# Tuning a minibinder against glutathione S-transferase

The target is a glutathione S-transferase from Alphaproteobacteria.

Target sequence: MIKLYDTELSGNAYKVRLMLALLGLKYERASLDLKAGQQKNPDYLAKNPRGQVPFLEDGAFLVRDSSAILLYLALKYGNGKWYPKDIEGQAEVQQWLATATGDIAEGMARARAIALFNRPGDKAAAVKLAHDTLALMQTRLKQREWLATGEPTIADVACYPYAALSPQGGISLANAPAVVAWMRRIEKLPGYVGMPGLPAQA

Starting binder: SKEELEKKFKKKYERYKGYPLQVIGVMILGIPDEELRRKLYEAIIEERIKKEPPEEIEYALKVIKIVEKAAKEAEEALQ

All structures and binding effects here come from computation, not experiment.

## 1. V26H and A77V

Problem: The starting binder, our first baseline, has no reliable pose on the target. How would you describe the predicted impact of V26H in helix 2 plus A77V in helix 4?

Solution: Negative, most likely, so both are dropped. The mutant also lacks a reliable pose, leaving no contacts to explain the result.

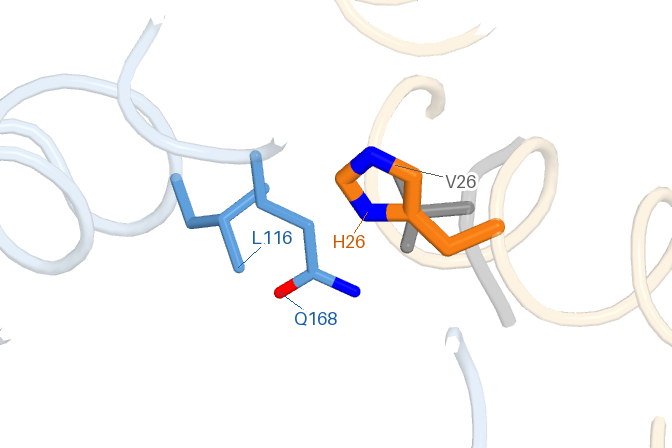
V26H near target L116 and Q168, with the old side chain gray, the new one orange and target residues blue. Only one of the repeated predictions is pictured each time, with dashes for its possible hydrogen bonds; the text follows the consensus of the predictions, so the two can differ.

## 2. L78A

Problem: Binder L78, in helix 4, has no dependable contacts to go on. Does L78A hurt predicted binding?

Solution: No, it helps, and joins the baseline. The binder now settles into a pose, with A78 grazing target V180. Leucine may have been too bulky here.

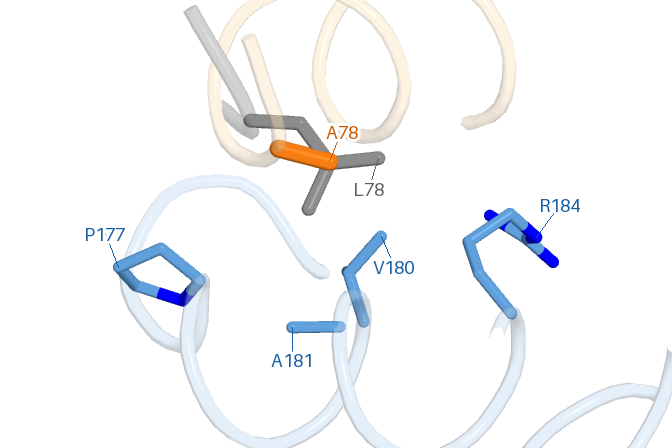
L78A with target P177, V180, A181 and R184.

## 3. K12R and A74P

Problem: Binder K12, in helix 1, makes no lasting contact, while A74, in helix 4, rests on target L173. Would K12R with A74P be predicted to bind better or worse than the baseline?

Solution: Far worse, and neither is kept. The pose becomes uncertain. Proline probably disrupts helix 4, though the mutations are not tested separately.

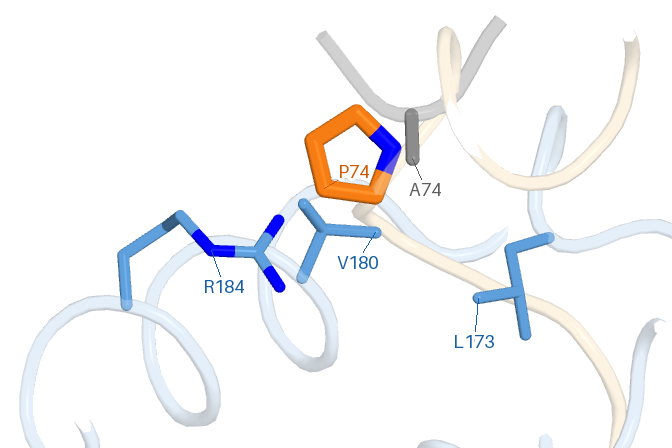
A74P, overlaid on the earlier pose, with target L173, V180 and R184.

## 4. R15M and E73D

Problem: Binder R15, in helix 1, packs against target E8 and forms a salt bridge with it. E73, in helix 4, hydrogen-bonds to target S172 and touches A174. What is the expected impact of R15M with E73D?

Solution: Positive, most likely, and both are kept. M15 still lies against E8 and D73 against A174, but both polar links are gone. The contacts do not explain the gain, and neither mutation can be credited alone.

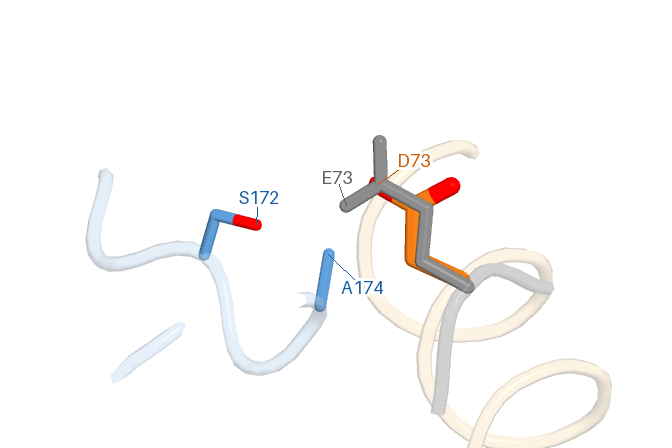
E73D beside target S172 and A174.

## 5. V67S

Problem: Binder V67, in helix 4, leans on target Q168. Does predicted binding suffer with V67S?

Solution: No, it improves, so serine stays. S67 only brushes target P167 and Q168. A small polar group may suit the exposed backbone of this loop better than branched valine.

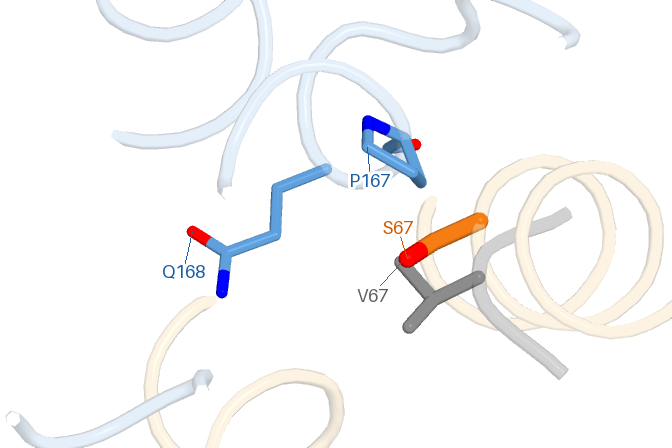
V67S beside target P167 and Q168.

## 6. A77Y

Problem: Binder A77 sits against target A174 and P177. Is A77Y expected to bind better or worse than the baseline?

Solution: Much worse, so alanine remains. No dependable pose emerges, probably because the ring cannot fit where helix 4 meets the target.

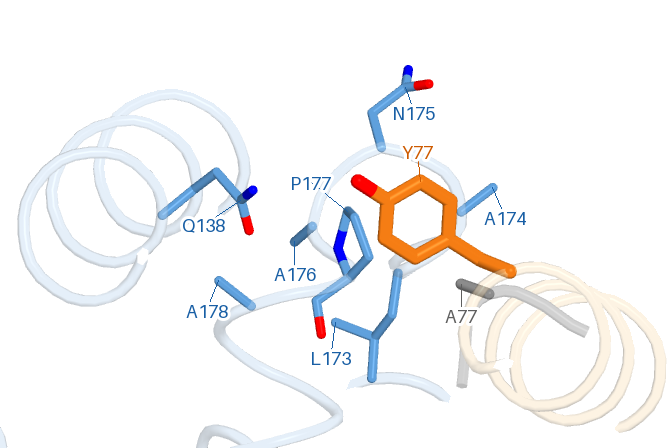
A77Y, overlaid on the earlier pose, near target L173, A174 and P177.

## 7. A74E

Problem: Binder A74 rests on target L173. How would you describe the modelled effect of A74E?

Solution: Negative, most likely, and it is discarded. E74 keeps the L173 contact, reaches target V180 and forms a salt bridge with R184. Pushing a charge against hydrophobic side chains may cost more than the bridge repays.

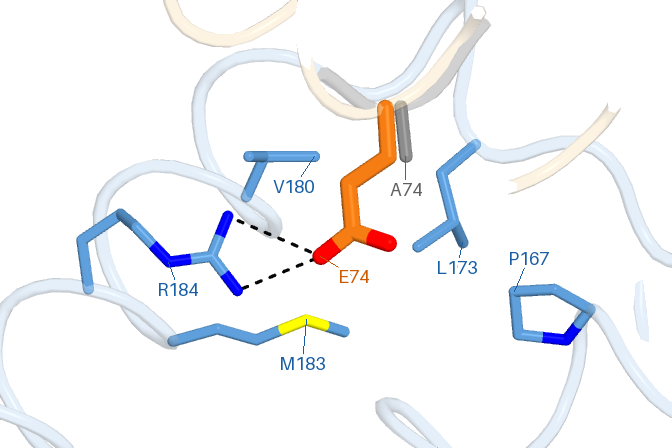
E74 from the A74E mutation among target L173, V180 and R184.

## 8. Y19P

Problem: Binder Y19, in the loop after helix 1, packs against target L9. Does Y19P hurt predicted binding?

Solution: Yes, badly, so tyrosine stays. The binder's placement becomes unreliable. Proline removes the aromatic ring and restricts the loop's backbone, and either could be responsible.

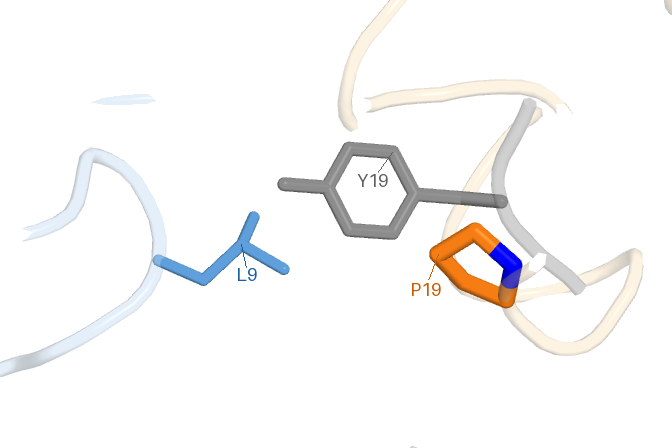
Y19P beside target L9.

## 9. A71L

Problem: Binder A71, in helix 4, just reaches target P167. Would A71L be predicted to bind better or worse?

Solution: Better, and it enters the baseline. L71 packs against P167, probably filling space that alanine left open beside the nonpolar proline ring.

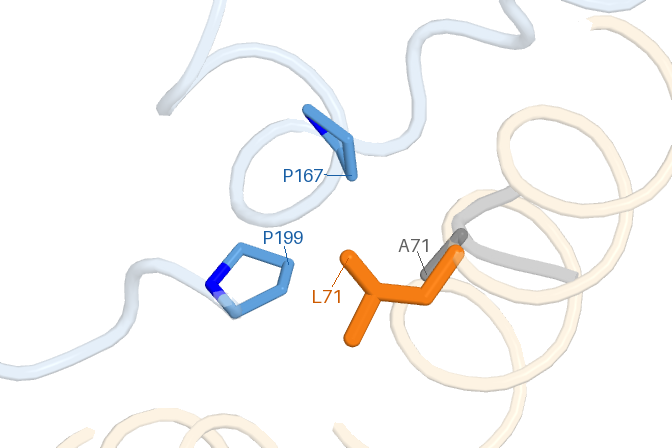
A71L with target P167 and P199.

## 10. I66E

Problem: Binder I66, in helix 4, lies against target G170. What is the expected impact of I66E?

Solution: Positive, most likely, so it is carried forward. E66 lightly touches target K123, P167 and G170. An acid may suit this spot near a lysine, although no salt bridge appears.

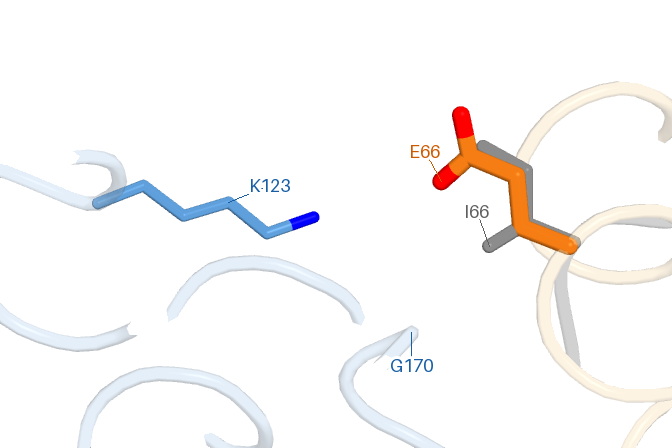
I66E with target K123 and G170.

## 11. K12E and E66D

Problem: Binder K12 now grazes target A202, and E66 brushes K123, P167 and G170. Does combining K12E with E66D hurt predicted binding?

Solution: No, it helps, and both are kept. E12 packs against target P196, despite lying near the like-charged E8, while D66 skims P167 and G170. Binder Y16 gains contact with target L9, and Y19 with K35 and F117. This wider packing may explain the gain, which belongs to the pair.

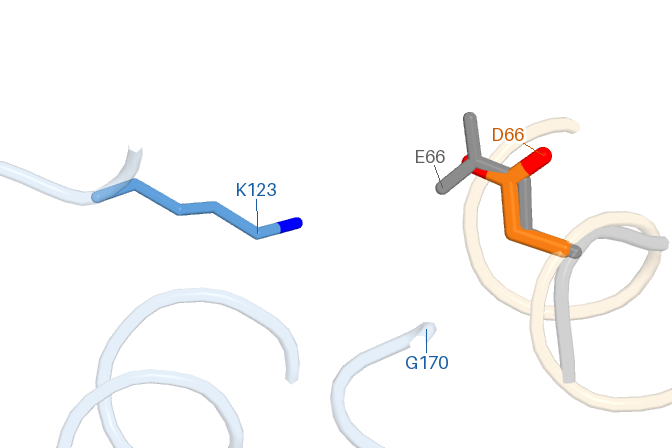
E66D with target K123 and G170.

## 12. A77N

Problem: In this baseline, binder A77 rests on target P177. Is A77N expected to bind better or worse?

Solution: Far worse, so it is dropped. N77 hydrogen-bonds to the backbone of target L173 and A174 and touches P177 and V180, while binder A78 meets target R184. Elsewhere, binder E12 leaves target P196 and E8, and Y16 leaves L9. Extra bulk here probably shifts helix 1 away.

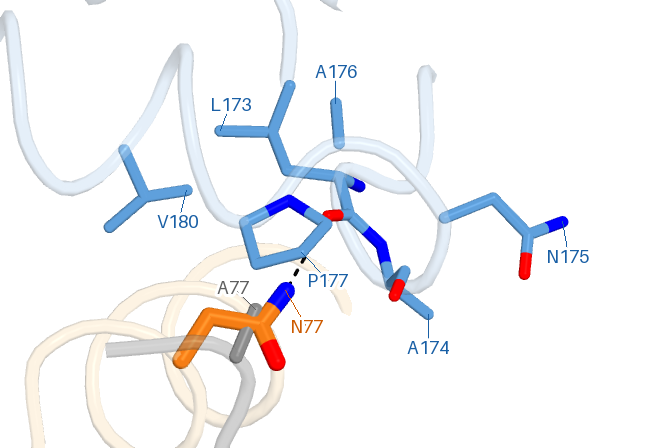
A77N with target L173, A174, P177 and V180.

## 13. Y19A

Problem: Binder Y19 now packs against target L9, K35 and F117. How would you describe the predicted impact of Y19A?

Solution: Strongly negative, and it is discarded. A19 holds no lasting contact, binder G18 loses its backbone hydrogen bond to target K35, and E12 leaves target P196. Together with Y19P, this suggests the ring anchors the loop.

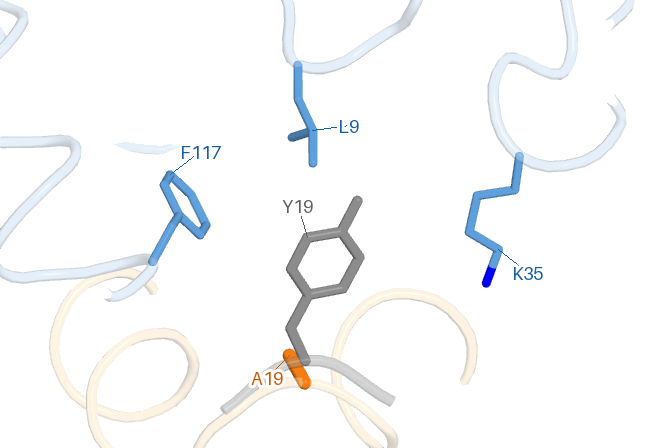
Y19A with target L9, K35 and F117.

## 14. S67N and L71Y

Problem: Binder S67 now hydrogen-bonds to the backbone of target P167, and L71 packs against that same proline. Does S67N with L71Y hurt predicted binding?

Solution: Yes, severely, so neither is kept. The model finds no reliable pose. Two larger side chains may crowd the loop, but their effects cannot be separated.

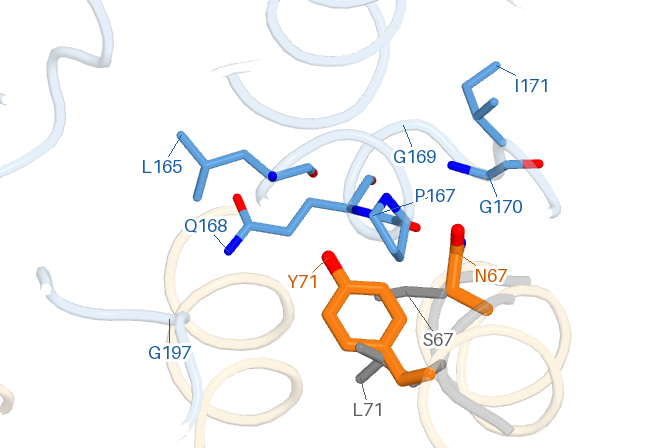
S67N and L71Y, overlaid on the earlier pose, near target P167, Q168 and G170.

## 15. A78K

Problem: Binder A78 lightly touches target V180 and R184. Would A78K be predicted to bind better or worse?

Solution: Much worse, so alanine stays. K78 finds no stable contact. Like the original leucine, it may be too large, and its charge may also be repelled by R184.

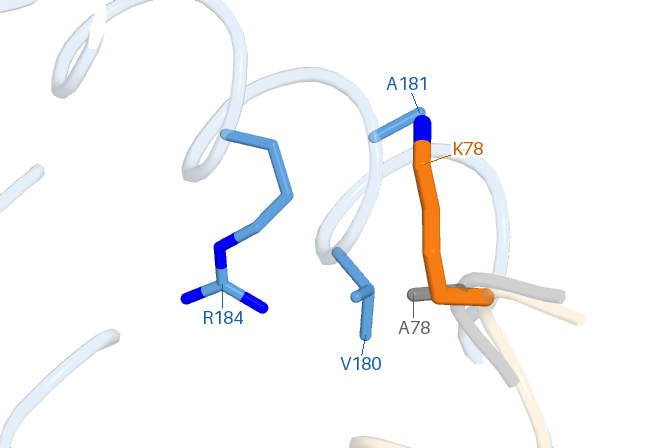
A78K with target V180, A181 and R184.

## 16. A70N

Problem: Binder A70, in helix 4, sits on target P167. What is the expected impact of A70N?

Solution: Strongly negative, and it is dropped. N70 touches target I171 and S172 as well as P167, but binder E12 leaves target P196 and E8, and Y16 leaves L9. As with A77N, added bulk seems to unseat helix 1.

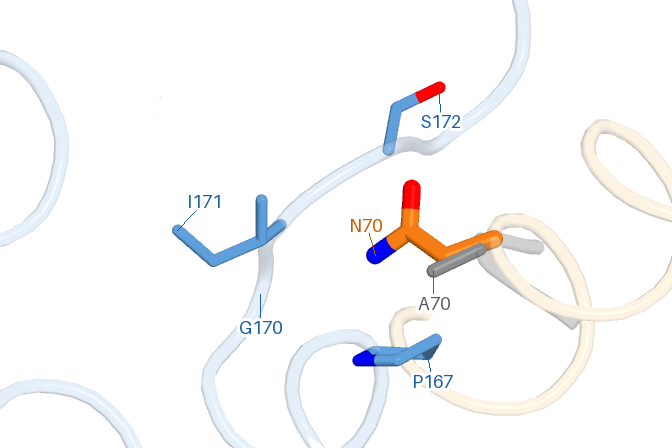
A70N with target P167, G170, I171 and S172.

## What this target wants

The best design is mutant 11, which carries K12E, R15M, I66D, V67S, A71L, E73D and L78A. It has a confidently modelled interface and is predicted to bind far better than the start.

Final binder: SKEELEKKFKKEYEMYKGYPLQVIGVMILGIPDEELRRKLYEAIIEERIKKEPPEEIEYALKVIKDSEKALKDAEEAAQ

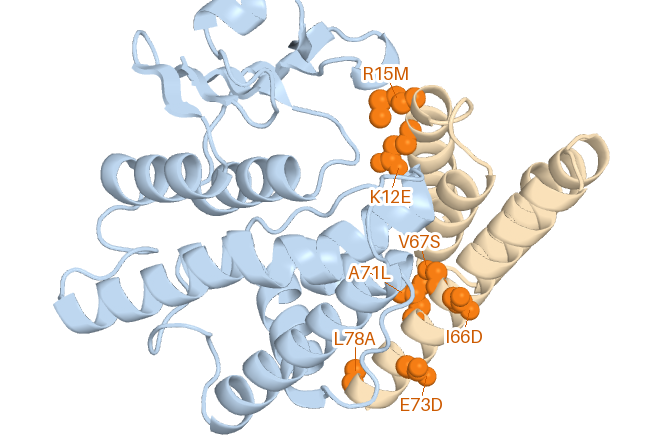
The final complex, with the target pale blue, the binder pale orange and side chains that differ from the start as orange spheres.

The predictions favor a broad nonpolar surface around target L9, L116 and F117. Binder Y19 appears central, supported by Y16, V23, V26 and M27. Binder G18 hydrogen-bonds to target K35, and Q22 and Y59 to the backbone of target L116 and A115. Most of these positions were never varied, so their roles rest on the model's contacts alone.

Along binder helix 4, the predictions favor a close fit to the target stretch from P167 to R184: alanine at 70, 74, 77 and 78, leucine at 71, and serine at 67 to meet the P167 backbone. An acid suits position 66. D73, which hydrogen-bonds to target S172 in the final model, arrived with a second mutation, as did E12 and M15, so their individual value is uncertain.

The predictions argue against removing the Y19 ring or enlarging those four alanines, even when the larger residue adds a hydrogen bond or salt bridge.